Substitutions in a minibinder against a Nitrospira sortilin N-terminal domain-containing protein

The target is a sortilin N-terminal domain-containing protein from Nitrospira, possibly a single domain of it.

Target sequence: MASMALGVNAIEIDQTNPTIVYAGTTKGLFRTVNKGEQWERIGQSLPDPFISSLLLHPTEPSQLYVGGPKGVWKSSDSGKTWQAINQGITTLNMRALAMSTKNPQMLYAGTNGSGLYRSTDAGATWTAVPLTAAPVSSQ

Starting binder sequence: MYNVSAQGFPYEGQNYLLIVIYRDESSFLMAVFYWPSEDGVDVDVQIVDGDTEIPDDVKDLILEAARRAR

Backbone model:
Amino acid sequence: MASMALGVNAIEIDQTNPTIVYAGTTKGLFRTVNKGEQWERIGQSLPDPFISSLLLHPTEPSQLYVGGPKGVWKSSDSGKTWQAINQGITTLNMRALAMSTKNPQMLYAGTNGSGLYRSTDAGATWTAVPLTAAPVSSQ
Amino acid sequence: MYNVSAQGFPYEGQNYLLIVIYRDESSFLMAVFYWPSEDGVDVDVQIVDGDTEIPDDVKDLILEAARRAR
């Protein structure tokens, strides 16, 4: 990884091999295989180097998800190739991604301006989640 | 004991937090809320996956995450 003035937006550690770490930054997606001693840029095929969010499947470490200005992208080969997975999302600028640990097929995506979306099929399709909330006690 | 991540996203003039909370490897709570007022801490919480109830110590973690995201 080039040592430069960039924002690191997300870090994910491969739980099956903790020497492997991914970093999503404002200037690219980076991977180390030696606990951060050396970094390699990956994901050059992604349409925008700005990585706002990054997920690593907890038990299938070849499966990665990134979010950025051009949507959600999924790799099933440890970041070598990427596919857009945005069916159902109306605004592509992604600010947040999360995965349910109880059901890793279930993903959530927070967009810049169109709210929250949920997938139950690992990103193949998305539906809007109404943002309704009960008041929380003042603290 | 808890691990918390929080990611902000703007929607309709408000900032919402997508929060993932783990109590241990088998526990999971996810909530989405926004910070509606600068005069006080009103935090709306929506549980989208996980437990149906938020323990008091988890509420403190959510409020701290919301404060840091401001």

All structures and binding outcomes described here are computational predictions, and none has been measured.

The first variant changes the binder's M to A at position 30, in strand 3, and V to D at position 41, in strand 4. M30 rests against target A98 and Y108, while V41 makes no lasting contact. Predicted binding is essentially unchanged, and the starting design remains the incumbent, the best so far. Neither new residue engages the target, which suggests that the methionine's contacts are dispensable.

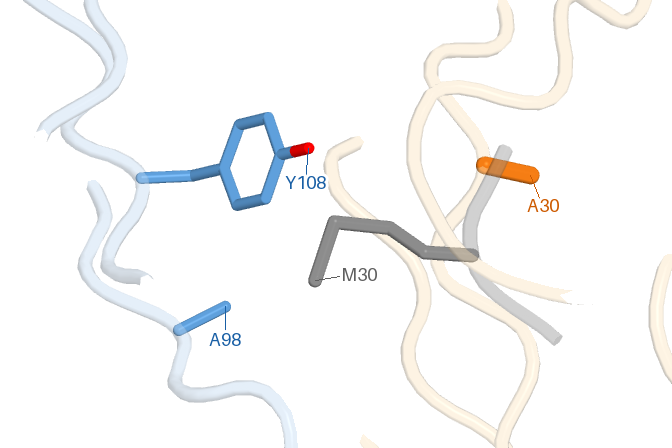
M to A at position 30 near target A98 and Y108, with the old side chain gray, the new one orange and target residues blue. The close-ups each come from a single predicted structure, whose polar contacts are dashed; the text goes by what most predictions agree on, which may be fewer bonds.

The second variant substitutes F to Q at position 9, in strand 1, and F to M at position 28, in strand 3. F9 lies against target R95, G110, G115, L116 and L131, and F28 touches target S100. Predicted binding is sharply reduced, and the binder cannot be placed reliably. Glycines expose flat backbone that suits an aromatic ring, so a polar glutamine may fit poorly, although position 28 could also contribute.

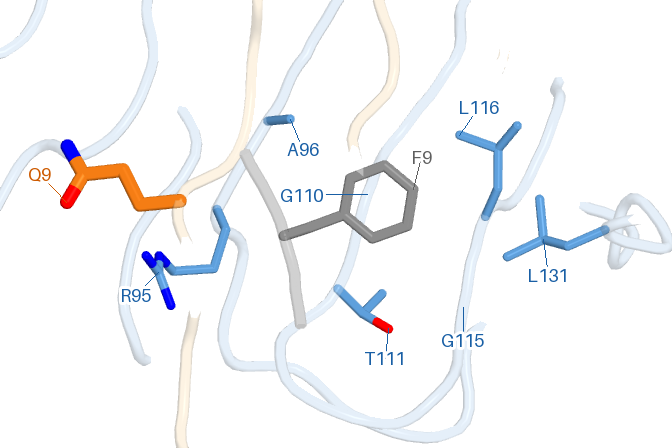
F to Q at position 9, overlaid on the incumbent's pose, near target R95, G110, G115, L116 and L131.

Next come F to D at position 9 and M to Y at position 30, replacing the ring on the target's glycine and leucine patch and the methionine beside target A98 and Y108. The modelled interaction gets much weaker, with no dependable binding mode. Burying a charge beside leucines is probably costly, and the bulkier tyrosine may add crowding.

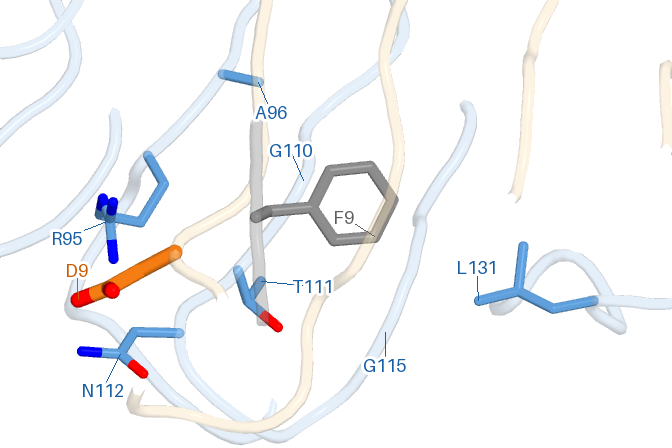
F to D at position 9, overlaid on the incumbent's pose, near target R95, G110, G115 and L131.

The fourth variant carries E to K at position 12, a loop site without persistent target contact, and V to T at position 20, which grazes target A98 from strand 2. Predicted binding is improved, and this becomes the incumbent. K12 stays clear and T20 still only brushes A98, but binder V32 and Q46 now lean on target L131. The effect seems indirect and cannot be assigned to either substitution.

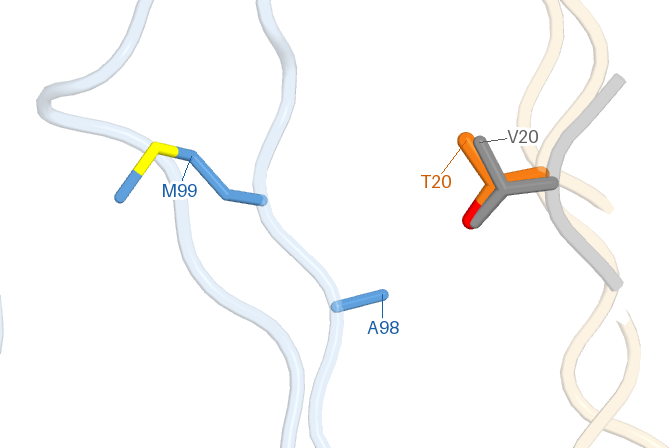
V to T at position 20 beside target A98 and M99.

The fifth variant pairs P to Y at position 10, in strand 1, with F to N at position 28. P10 touches target R95 and N112 and shares a backbone hydrogen bond with G113, while F28 now meets target S100 and K102. The pair is expected to hurt. Y10 adds backbone bonds to target T111 and G115, and N28 bonds to M99 and T101. However, binder F9 and position 10 lose target R95, Q7 loses S53, and L18 loses Y108. The new hydrogen bonds apparently do not repay this disruption.

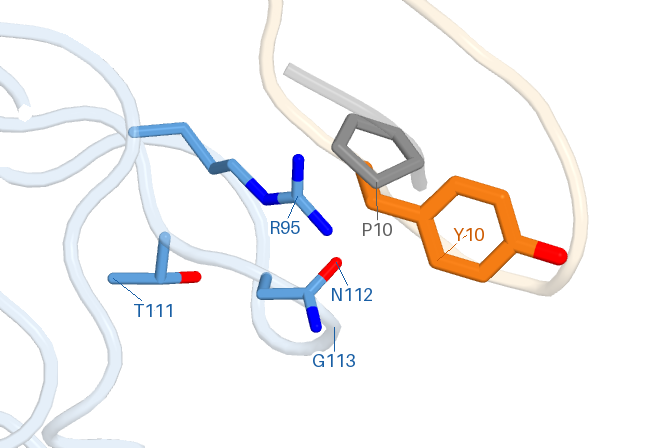
P to Y at position 10 with target R95, T111, N112 and G113.

The sixth variant makes Y to R at position 11, in strand 1, and Y to M at position 34, in strand 3. Y11 covers target G113, S114, G115 and L131, and Y34 contacts target A134. Predicted binding falls steeply, leaving the complex uncertain. A flexible, charged arginine may replace the flat ring poorly, though the two tyrosine losses cannot be separated.

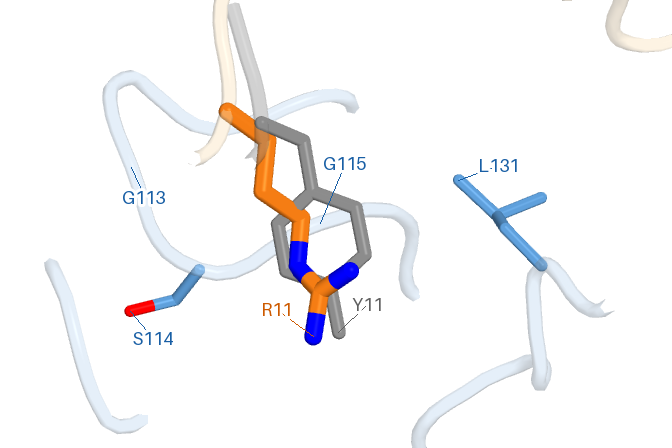
Y to R at position 11 with target G113, S114, G115 and L131.

In the seventh variant, Q to F at position 7 accompanies F to Y at position 9. Q7, in strand 1, touches target A96 and hydrogen-bonds to S53 and the L97 backbone; F9 occupies the glycine and leucine patch. The modelled interaction becomes far weaker, and no trustworthy arrangement emerges. Phenylalanine cannot supply the glutamine's hydrogen bonds, and the added hydroxyl at position 9 may fit badly.

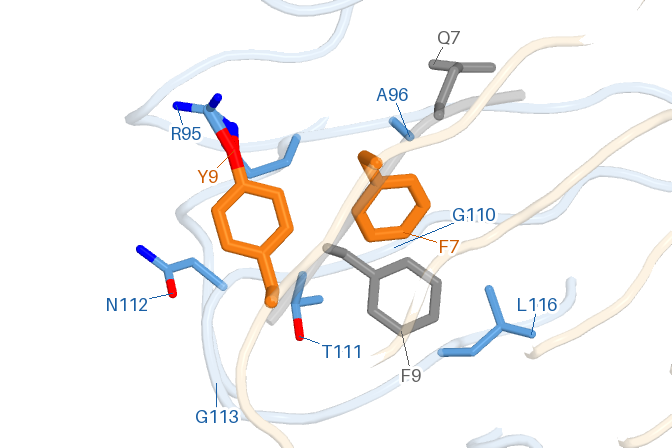
Q to F at position 7 and F to Y at position 9 near target R95, A96, G110 and L116.

The eighth variant takes F to A at position 9 and F to V at position 28, removing the rings that face the target's glycine patch and its S100 and K102. This is expected to hurt severely, and the binder's placement is unresolved. Alanine is nonpolar but probably too small to cover the patch, with valine's share unknown.

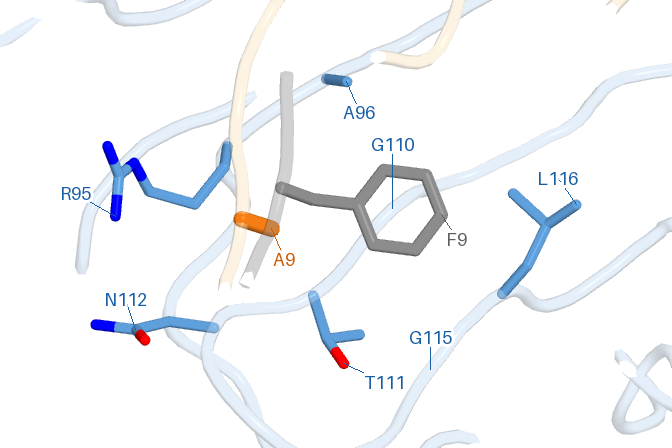
F to A at position 9 near target R95, G110, G115 and L116.

The ninth variant alters strand 2, with Y to F at position 16 and L to D at position 18. Y16 contacts target L131, and L18 nestles among target A96, L97, A98, Y108 and L116. Predicted binding is greatly reduced, without a credible docking position. A carboxylate on this hydrophobic surface is a likelier cause than the lost hydroxyl.

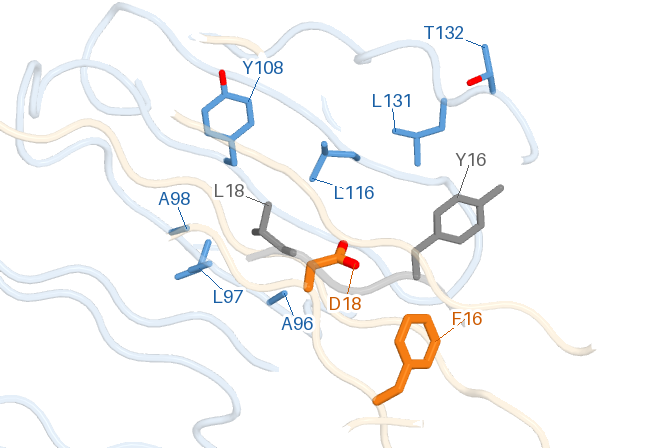
Y to F at position 16 and L to D at position 18, overlaid on the incumbent's pose, near target A96, A98, Y108, L116 and L131.

The tenth variant has only L to A at position 18, shortening the side chain that reaches target A96 through A98, Y108 and L116. The modelled interaction weakens drastically, and the binder finds no well-defined seat. This isolates the leucine's importance: even without an added charge, losing its bulk probably leaves a gap in the interface.

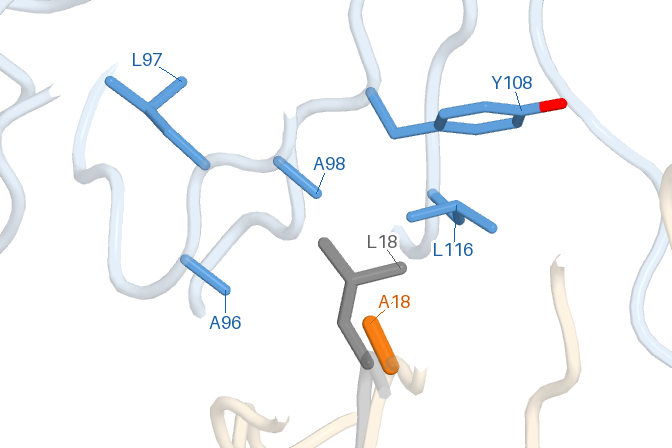
L to A at position 18 with target A96, L97, A98, Y108 and L116.

The eleventh variant combines Q to N at position 7 with F to D at position 9, affecting the bonds to target S53 and L97 and the ring beside target L116. Predicted binding is again heavily reduced, and the geometry is unreliable. Asparagine may be too short for the glutamine's partners, but aspartate at position 9 could suffice as an explanation.

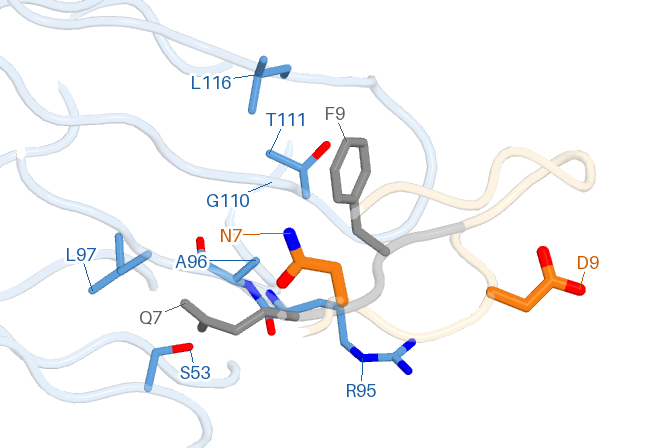
Q to N at position 7 and F to D at position 9, overlaid on the incumbent's pose, near target S53, R95, L97 and L116.

The twelfth variant joins F to Y at position 9, on the target's glycine patch, with T to S at position 20, at the edge of target A98. The modelled interaction gets weaker. Y9 keeps target G110, G115 and L116 but loses R95 and L131, and S20 drifts out of contact. Binder L29 replaces M30 against target Y108, while V32 leaves L131. The surviving pose suggests that the site accepts a ring, though perhaps less readily with a hydroxyl.

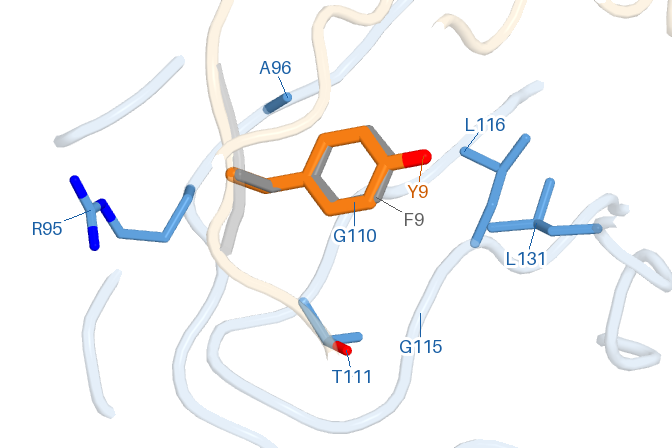
F to Y at position 9 near target R95, G110, G115, L116 and L131.

The thirteenth variant introduces Y to M at position 16, which contacts target L131, and F to Y at position 28, which contacts target S100 and K102. Predicted binding is greatly improved, making this the incumbent. M16 only skims L131, and Y28 has no persistent partner. Binder D51 gains a salt bridge to target K102, L29 meets Y108 as M30 withdraws, and Q7 loses its bond to S53. The salt bridge may help, but the substituted residues' own contacts do not explain the gain.

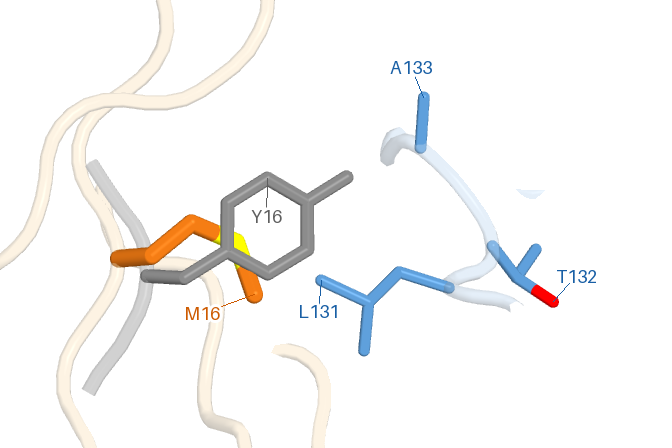
Y to M at position 16 near target L131, T132 and A133.

The fourteenth variant has F to Y at position 9 and L to S at position 18, the neighbouring side chains that both touch target L116. Together they are expected to hurt badly, and no convincing complex forms in the model. Serine, small and polar, probably fails to fill the leucine's space, as with alanine and aspartate.

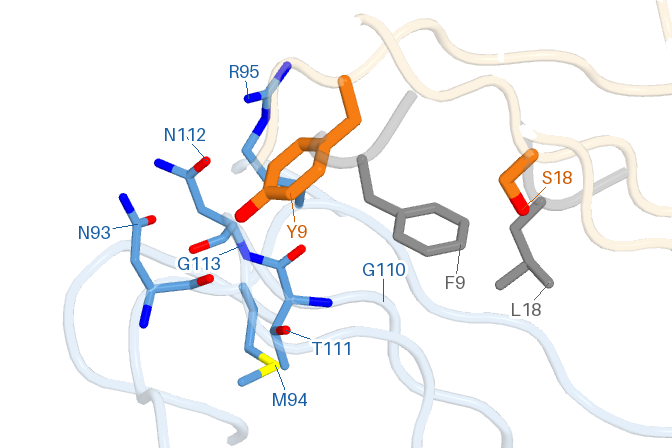
F to Y at position 9 and L to S at position 18, overlaid on the incumbent's pose, with target R95, G110, T111 and N112.

The fifteenth variant brings P to Y at position 10 and S to Q at position 27, in strand 3. P10 sits by target R95, N112 and G113, and S27 hydrogen-bonds to target T101. Predicted binding drops substantially. Y10 again adds backbone bonds, Q27 reaches the backbone of target M99 and T101, and binder M30, V32 and Y34 gain contacts. Yet binder L18 leaves target A96, L97 and A98. Both tyrosine variants at position 10 disturb L18, suggesting that proline helps keep the binder seated.

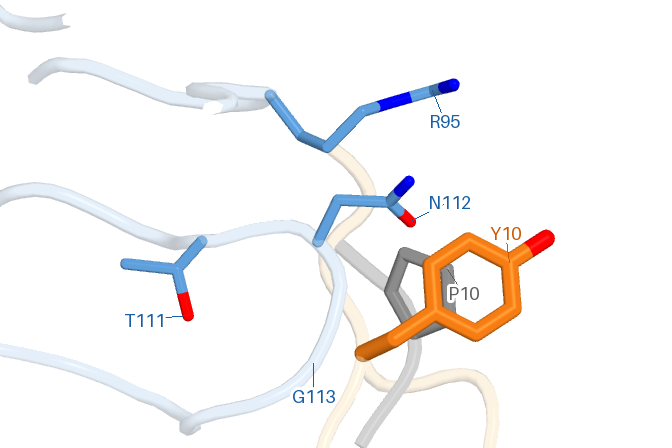
P to Y at position 10 beside target R95, T111, N112 and G113.

The sixteenth variant makes a single substitution, F to R at position 33, where the ring on strand 3 touches target A134. The modelled interaction gets stronger, and the variant becomes the incumbent. R33 hydrogen-bonds to the backbone of target A133, and binder D49 gains a bond to target Y108. A long hydrogen-bond donor may suit this loop better than a nonpolar ring.

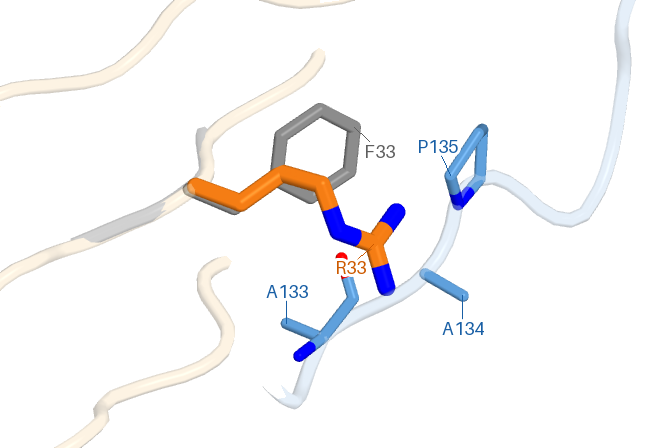
F to R at position 33 with target A133, A134 and P135.

The seventeenth variant changes Q to E at position 7 and Q to V at position 46, in strand 4. Q7 contacts target A96 and L97, while Q46 touches target L131 and hydrogen-bonds to P130 and T132. Predicted binding is much reduced. E7 keeps its contacts and adds a bond to target S53, but V46 merely brushes L131. Binder V48 loses target Y108 and F9 loses G115, despite gains at F9, M16 and L29 elsewhere. Losing the glutamine's bonds probably loosens strand 4, although the new charge may also matter.

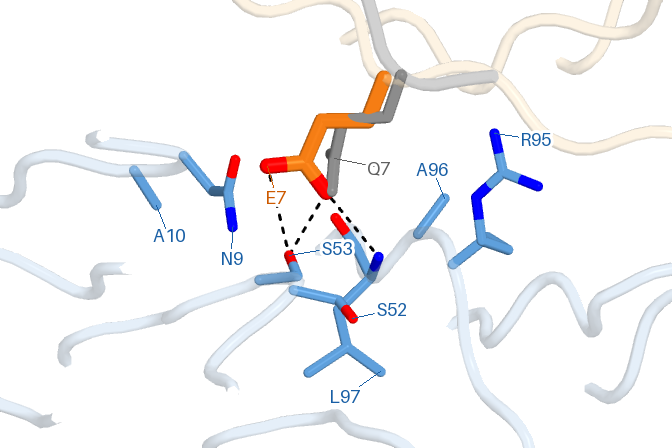
Q to E at position 7 near target S53, R95, A96 and L97.

The best design is the sixteenth variant, with a confidently modelled interface and much stronger predicted binding than the start. It carries E to K at position 12, Y to M at position 16, V to T at position 20, F to Y at position 28 and F to R at position 33.

Final binder sequence: MYNVSAQGFPYKGQNMLLITIYRDESSYLMAVRYWPSEDGVDVDVQIVDGDTEIPDDVKDLILEAARRAR

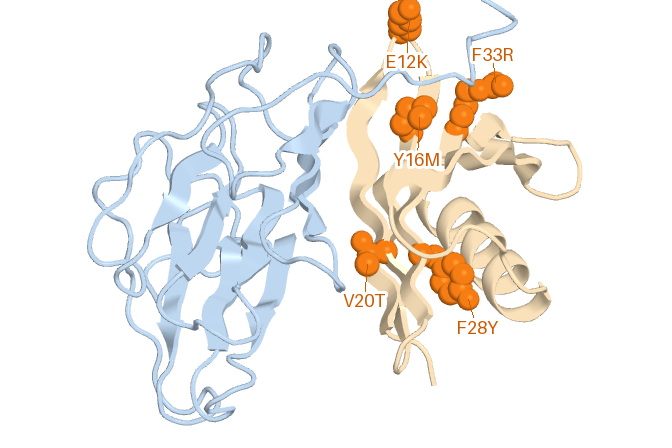
The final complex, with the target pale blue, the binder pale orange and side chains that differ from the start as orange spheres.

For this target, the predictions favor a hydrophobic centre with polar contacts around it. Binder position 18 needs a leucine-sized nonpolar side chain against target A96 through A98, Y108 and L116. Position 9 appears to prefer phenylalanine over target G110, G115 and the adjacent leucines, supported by P10 and Y11, although none of these is changed alone. Around them, the favored design keeps Q7 bonded to target L97, Q46 to P130 and T132, V48 and D49 to Y108, and D51 paired with K102, and it benefits from arginine at position 33. The predictions argue against small, polar or charged residues at positions 9 and 18, and against extra hydrogen bonds gained at the expense of the central packing.